Researcher: The target is a DUF732 domain-containing protein from Micrococcaceae, and the binder is a 92-residue minibinder.

Target sequence: MKARFNTRGTKHPGARLIAGLSALGLAAGLLTGCSNKDPDEALCEDFSQALKNANIESFSDFMRISDSEKLAQFGQDLKGAAEKNSTSELSDPIYLLAKMIDVQVKISEDMSNTEAQAQMRELGERATDPAMDDKAKQFAEKCPVFEEGRE

Starting binder: SKSELIKYNLEGFLVLVKHFFAGKSFTKEDFDEFMEKIDEIMNSDLSPEEKIEEILKVVKKVLEKILGKNKKKLIEEALKFAREFLKKVLLN

In silico complex, binder last:
């Protein structure tokens, strides 16, 4: 009888710590004045919060992330932002970005992981789809989170 | 293969750059050309150091197309990241 070794003692991964962060009431910057919640604006607020939670204030900060757990948490926060704001059509490219980050974590943990490499290829191809690309551009125009791109 | 690792990681990086900075669209043909150029460099007789420099030239051209040549500081920072990744793959 090959038993159910997996059916006991499961821990629920409900340790979502967003509650601790949500109490901060931070970011006066790009999210100020959003009292009437356009879905695109709500998406931008949650995207910006994900950046803040990861201490990403610049693209250089993002490039310096070497801790795979920190990168994975950022990917989870982006996925949450996209799911919470699914009524925004601009959530599609954010969800794609979150999946690409998740695959990048797998590659950083094992650079020989051919399945993760193939997943990255497929996600990259989806990003070149004209409809997806157009949505990503619209989001970046509505949510200009980094000053580096303005030089 | 190292070629696939380089291609797919740099692709992902370029998509991230495009996404964060409202970059100009590039076509599937541009994407295919990028992949073909990386394969050509990786299949060449160049030293690992020379392969890094040639790949960075390809990446720079894509970054210029996405961001515009006037974004020199941003392009330089992105190239620094790509160089460190390529060193890990080709010089480790």
């Amino acid at each position: 009888m090959k038993a159910r070794f997996n059916t006991r003692g499961t821990k629920h991964p409900g340790a979502r710590l967003i509650a601790g962060l949500s109490a901060l009431g931070l970011a006066a910057g790009l999210l100020t004045g959003c009292s009437n919640k356009d879905p695109d604006e709500a998406l931008c607020e949650d995207f910006s919060q994900a950046l803040k939670n990861a201490n990403i204030e610049s693209f250089s900060d993002f490039m310096r992330i070497s801790d795979s757990e920190k990168l994975a948490q950022f990917g989870q926060d982006l996925k949450g932002a996209a799911e919470k704001n699914s009524t925004s059509e601009l959530s599609d490219p954010i969800y794609l970005l979150a999946k690409m980050i998740d695959v990048q974590v797998k590659i950083s943990e094992d650079m020989s992981n051919t399945e993760a490499q193939a997943q990255m290829r497929e996600l990259g191809e989806r990003a070149t789809d004209p409809a997806m690309d157009d949505k990503a551009k619209q989001f970046a125009e509505k949510c200009p989170v980094f000053e580096e791109g303005r030089e | 293969s190292k070629s696939e690792l380089i291609k797919y990681n740099l692709e992902g990086f370029l998509v991230l750059v495009k996404h964060f900075f409202a970059g100009k669209s590039f076509t599937k043909e541009d994407f295919d050309e990028f992949m073909e150029k990386i394969d050509e460099i990786m299949n060449s007789d160049l030293s690992p150091e020379e392969k890094i420099e040639e790949i960075l030239k390809v990446v720079k051209k894509v970054l210029e197309k996405i961001l515009g040549k006037n974004k020199k500081k941003l392009i330089e920072e992105a190239l620094k990241f790509a160089r460190e990744f390529l060193k890990k793959v080709l010089l480790n």

What is the site like?

Modeller: It is mostly helical and hydrophobic, with some charged residues, and the binder's first helix makes most of the contacts. All structures and binding effects here are computed, not measured.

Researcher: The first trial is Leu5Ser+His19Glu. Binder Leu5 lies against target Met111 and Gln117, and His19 against target Pro93, Leu97 and Ala136. What happens?

Modeller: The pair is predicted to be damaging. Both polar replacements only graze those partners, suggesting lost packing, though either could be responsible.

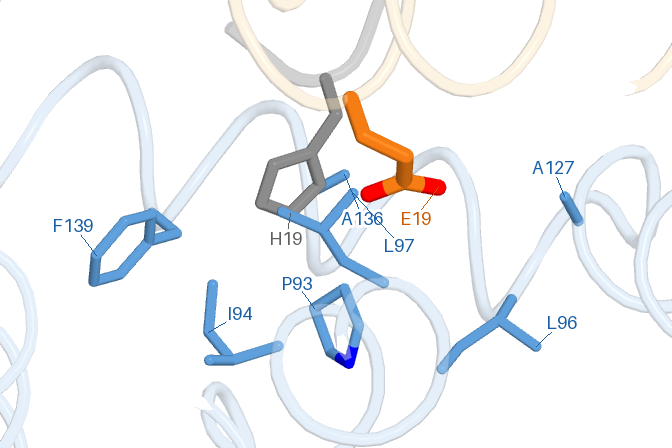
His19Glu near target Pro93, Leu97 and Ala136, with the old side chain gray, the new one orange and target residues blue. These views use one predicted model apiece and draw its polar contacts as dashes; the discussion ignores those that don't recur across predictions.

Researcher: And Tyr8Trp, where the tyrosine rests on target Met120 and Arg121?

Modeller: It is predicted to be tolerated, with no real change, so the parent stays. Tryptophan keeps both partners and reaches target Gln117; apparently either ring serves.

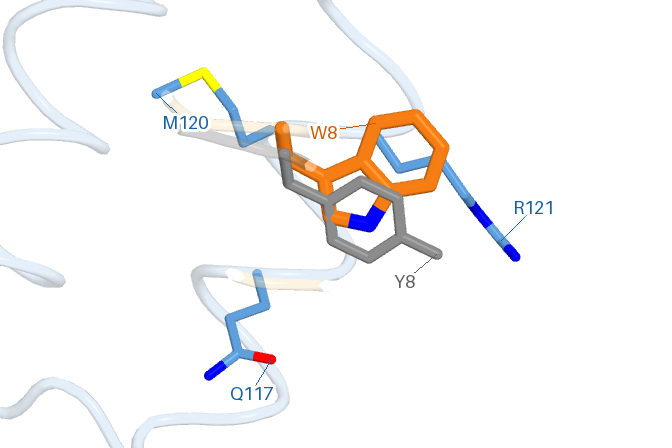
Tyr8Trp with target Gln117, Met120 and Arg121.

Researcher: What about Gly12Ile+Lys18Ala? Gly12 skims target Met100 and Met120, while Lys18 forms a salt bridge with target Asp133.

Modeller: Predicted to be neutral, and not kept. Isoleucine settles against both methionines while the bridge disappears, so a gain may offset a loss.

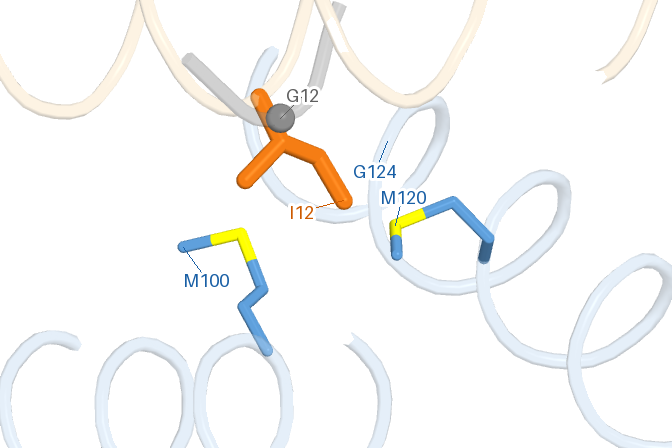
Gly12Ile with target Met100 and Met120.

Researcher: Phe20Asp replaces a ring sitting among target Phe47, Phe59 and Phe146.

Modeller: That substitution is predicted to be damaging. The binder shifts, and aspartate just brushes Phe146. A small charged group probably suits this aromatic pocket poorly.

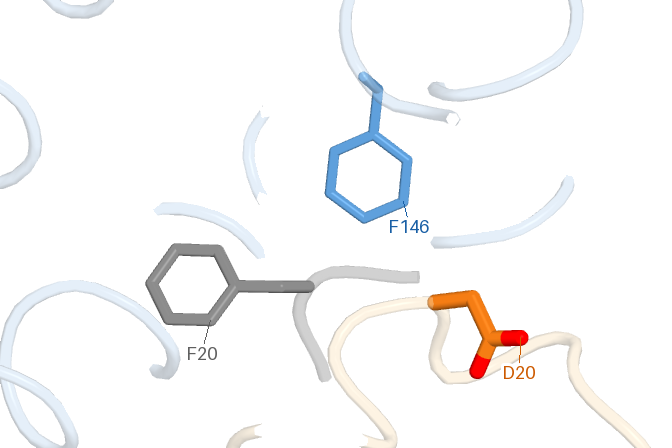
Phe20Asp near target Phe146, with the old binder laid onto the new pose.

Researcher: How about Lys18Pro+Phe20Val, at that same salt bridge and pocket?

Modeller: Together they are predicted to be damaging. The bridge goes, and valine meets target Phe47 and Leu97 but misses Phe59 and Phe146. Proline may also strain the helix.

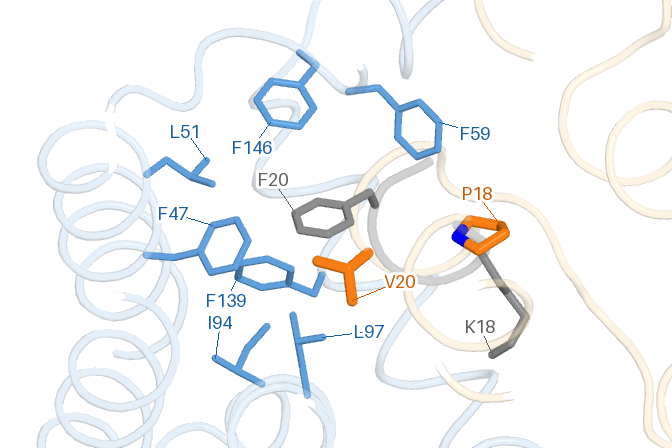
Lys18Pro+Phe20Val with target Phe47, Phe59, Leu97 and Phe146.

Researcher: Tyr8Leu+Phe20Trp changes the rings on target Met120 and Arg121 and in the phenylalanine pocket.

Modeller: This too is predicted to be damaging. Leu8 trades its partners for target Gln117. Trp20 spreads to target Leu51 and Ile56 but leaves Phe47. Either lost packing at 8 or excess bulk at 20 could explain it.

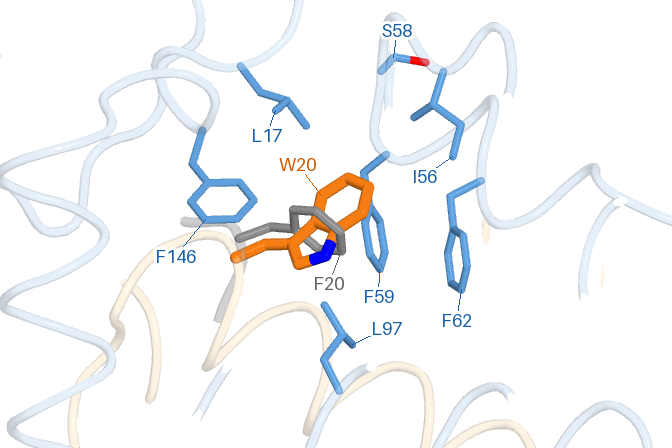
Phe20Trp with target Ile56, Phe59, Phe62 and Phe146.

Researcher: And Ala22Val+Lys28Arg? Ala22, in a loop, touches target Ala140; Lys28, in the second helix, has no stable partner.

Modeller: The combination is predicted to be tolerated, and the parent stands. Val22 adds target Glu141, and Arg28 hydrogen-bonds to target Thr128 and the Glu125 backbone. These peripheral contacts seem to add little.

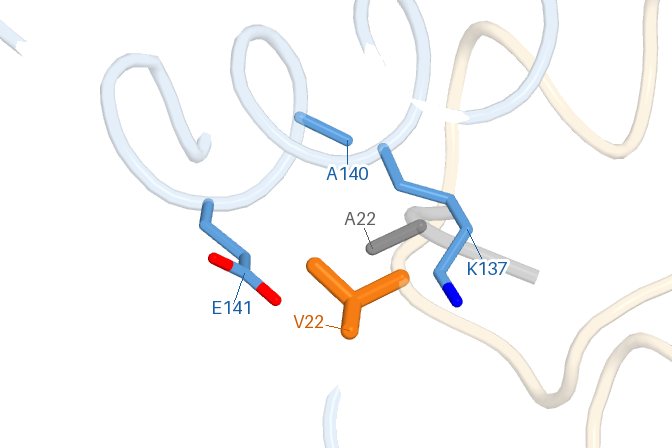
Ala22Val with target Lys137, Ala140 and Glu141.

Researcher: In Glu11Gln+Phe31Trp, Glu11 lies over target Gly124, and second-helix Phe31 over target Thr128.

Modeller: This pair is predicted to be advantageous and becomes the parent. The partners are unchanged, so contacts don't explain it. Removing a charge near target Glu125 might help, as might the broader ring.

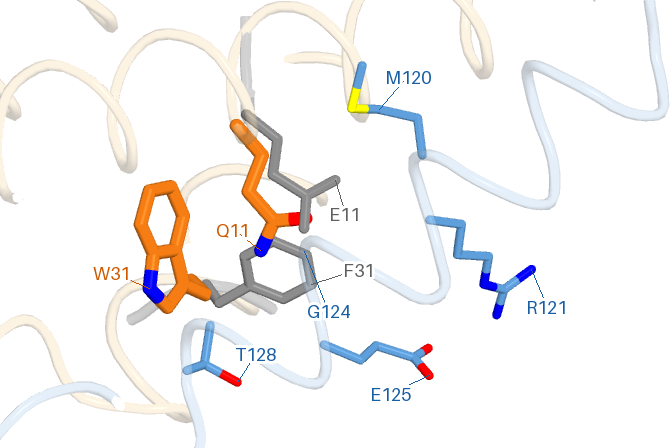
Glu11Gln+Phe31Trp with target Gly124, Glu125 and Thr128.

Researcher: What of Phe81Tyr, in the fourth helix, against target Met63?

Modeller: It is predicted to be neutral and isn't carried forward. The ring stays on Met63, and its hydroxyl bonds to target Gln104, perhaps merely replacing bonds to water.

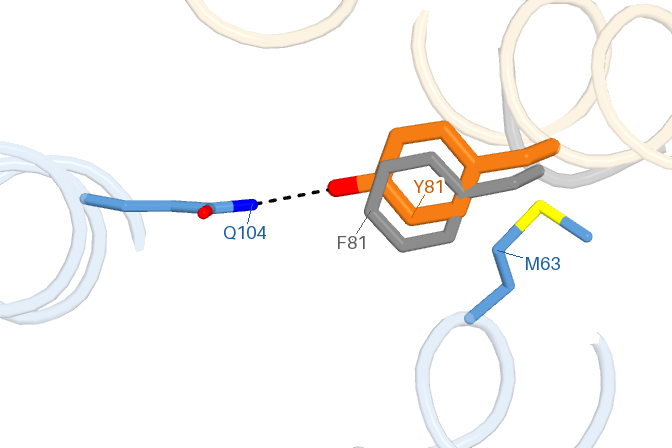
Phe81Tyr with target Met63 and Gln104.

Researcher: Now Leu5Ile+His19Ala. Leu5 still meets target Met111 and Gln117, and His19 target Pro93 and Ala136.

Modeller: The result is predicted to be damaging. Ile5 hardly reaches its partners, and Ala19 only grazes target Ala140. Both losing trials at these positions remove Leu5, so its shape may matter, though neither isolates it.

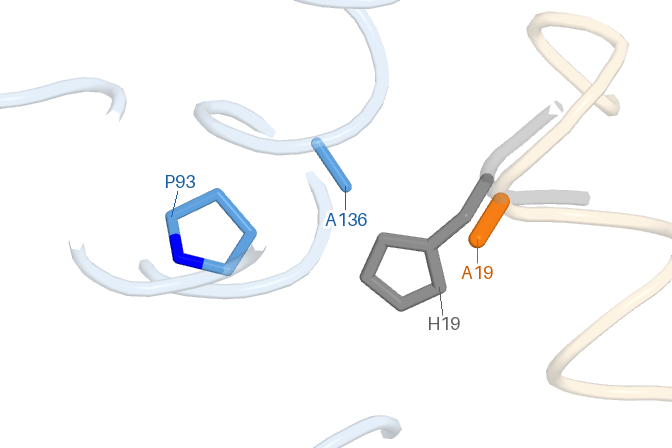
His19Ala with target Pro93 and Ala136.

Researcher: Gly12Ala+His19Val changes that histidine again, plus the glycine skimming target Met100.

Modeller: Predicted to be advantageous, this is the new parent. Ala12 contacts target Met120, and Val19 target Leu97. Both add nonpolar contact, and alanine generally steadies helices, but the credit can't be divided.

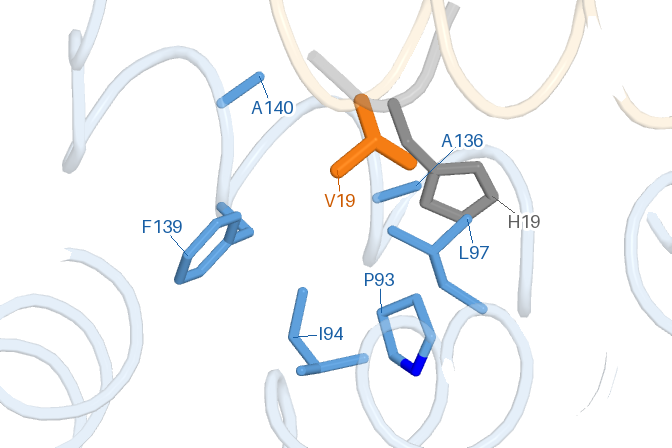
His19Val with target Pro93, Leu97 and Ala136.

Researcher: And Val15Ile+Val89Ala? Val15 sits on target Ala127; Val89, in the fourth helix, scarcely reaches target Met111.

Modeller: They are predicted to be advantageous, and both are kept. The longer Ile15 adds target Met100. Ala89 stays marginal, but binder Phe85 and Lys88 now lean on Met111. Either change could be tightening the fit.

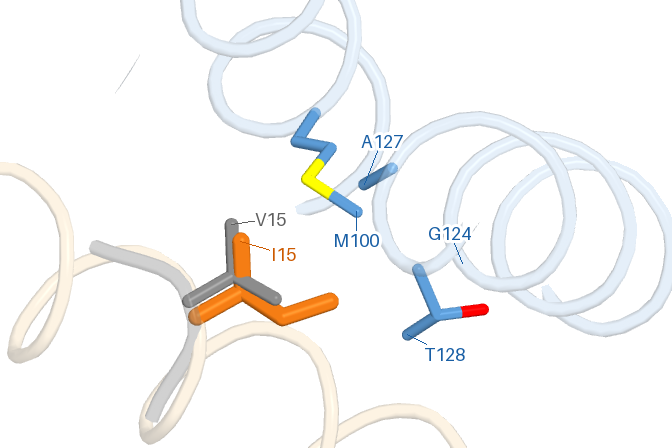
Val15Ile with target Met100 and Ala127.

Researcher: Leu16Glu alters a residue against target Phe62 and Leu97.

Modeller: It is predicted to be tolerated, though the parent keeps leucine. Glutamate retains both contacts and hydrogen-bonds to target Gln104, which may offset the cost of placing a charge there.

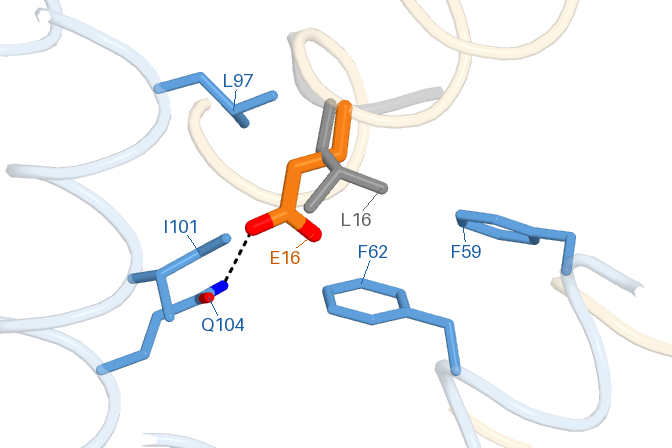
Leu16Glu with target Phe62, Leu97 and Gln104.

Researcher: How does Phe20Leu+Ala89Glu fare? Phe20 now touches target Phe47, Phe59, Phe62 and Phe146, while Ala89 grazes target Met111.

Modeller: That is predicted to be severely damaging. Leu20 loses Phe62, and Glu89 moves against Met111 as binder Phe85 and Lys88 leave it. A less filled pocket and a disturbed fourth helix could both contribute.

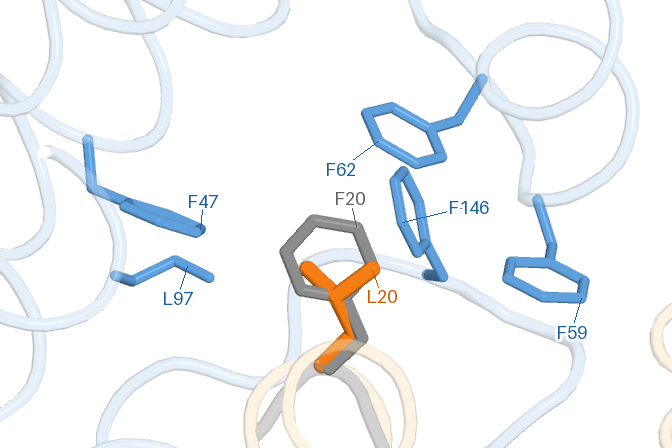
Phe20Leu with target Phe47, Phe59, Phe62 and Phe146.

Researcher: What about Val19Asn, where valine contacts target Leu97?

Modeller: The substitution is predicted to be tolerated, without gain, so valine stays. Asparagine leaves Leu97 and brushes target Ala136 and Ala140. Close packing at 19 therefore looks dispensable, which points toward Leu5 in the earlier losses.

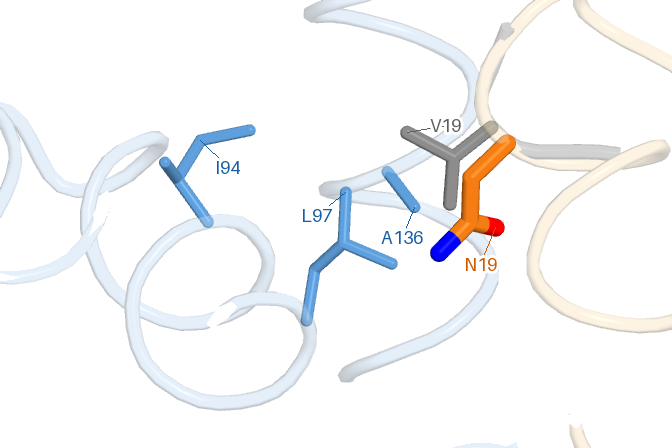
Val19Asn with target Leu97 and Ala136.

Researcher: Phe13Glu+Lys18Met replaces the ring on target Phe59 and Met63, and the bridge to target Asp133.

Modeller: It is predicted to be severely damaging. Glu13 only skims target Gln104, and Met18 finds no lasting partner. Since Gly12Ile+Lys18Ala lost the bridge without net harm, the missing ring is the likelier cause.

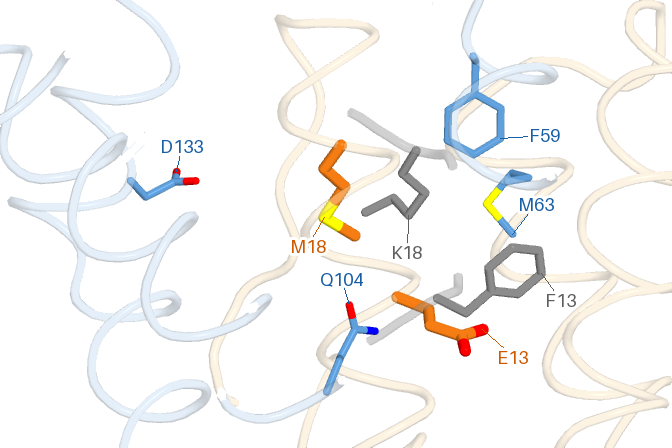
Phe13Glu+Lys18Met with target Phe59, Met63, Gln104 and Asp133.

Researcher: And Phe21Asn? Phe21 ends the first helix, against target Phe59, Phe146, Glu148 and Gly149.

Modeller: This is predicted to be advantageous and is kept. Asparagine retains only Phe59, while binder Phe20 gains target Leu97. Less bulk next door may let Phe20 seat better.

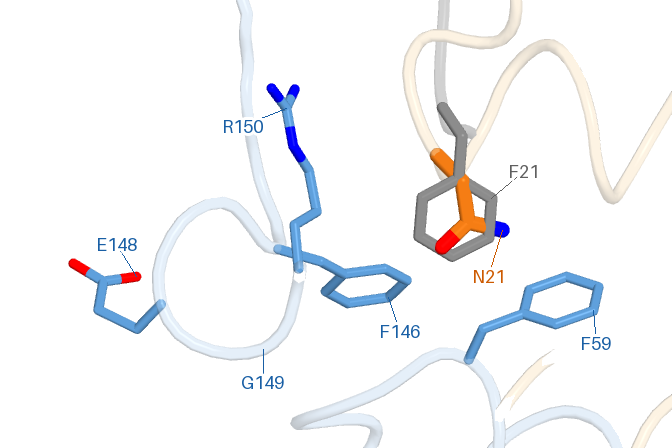
Phe21Asn with target Phe59, Phe146, Glu148 and Gly149.

Researcher: Which design is best overall?

Modeller: The one carrying Glu11Gln+Gly12Ala+Val15Ile+His19Val+Phe21Asn+Phe31Trp+Val89Ala. It is predicted to bind far better than the start, with a confidently modelled interface.

Final binder: SKSELIKYNLQAFLILVKVFNAGKSFTKEDWDEFMEKIDEIMNSDLSPEEKIEEILKVVKKVLEKILGKNKKKLIEEALKFAREFLKKALLN

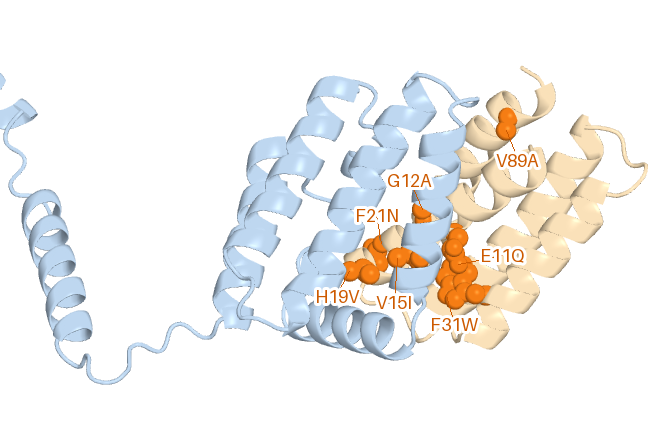
The final complex, with the target pale blue, the binder pale orange and side chains differing from the start as orange spheres.

Researcher: So what does this target want from a binder?

Modeller: The predictions favor a helix with a largely hydrophobic face: Phe20 in the pocket of target Phe47, Phe59, Phe62 and Phe146, Phe13 on target Phe59 and Met63, and Leu5 on target Met111 and Gln117. Every trial replacing one of these fares worse, although only Phe20Asp does so alone.

Around them, the predictions favor an aromatic at 8, alanine at 12 and isoleucine at 15 to cover target Met120 and Met100, and asparagine over phenylalanine at 21. Gln11, Trp31 and Ala89 are supported only as members of pairs. Position 16 accepts glutamate and 19 asparagine, while added hydrogen bonds bring no clear gain. The changes to avoid are charge at 20 and probably 13, resizing Phe20, and possibly proline within the helix or glutamate at 89.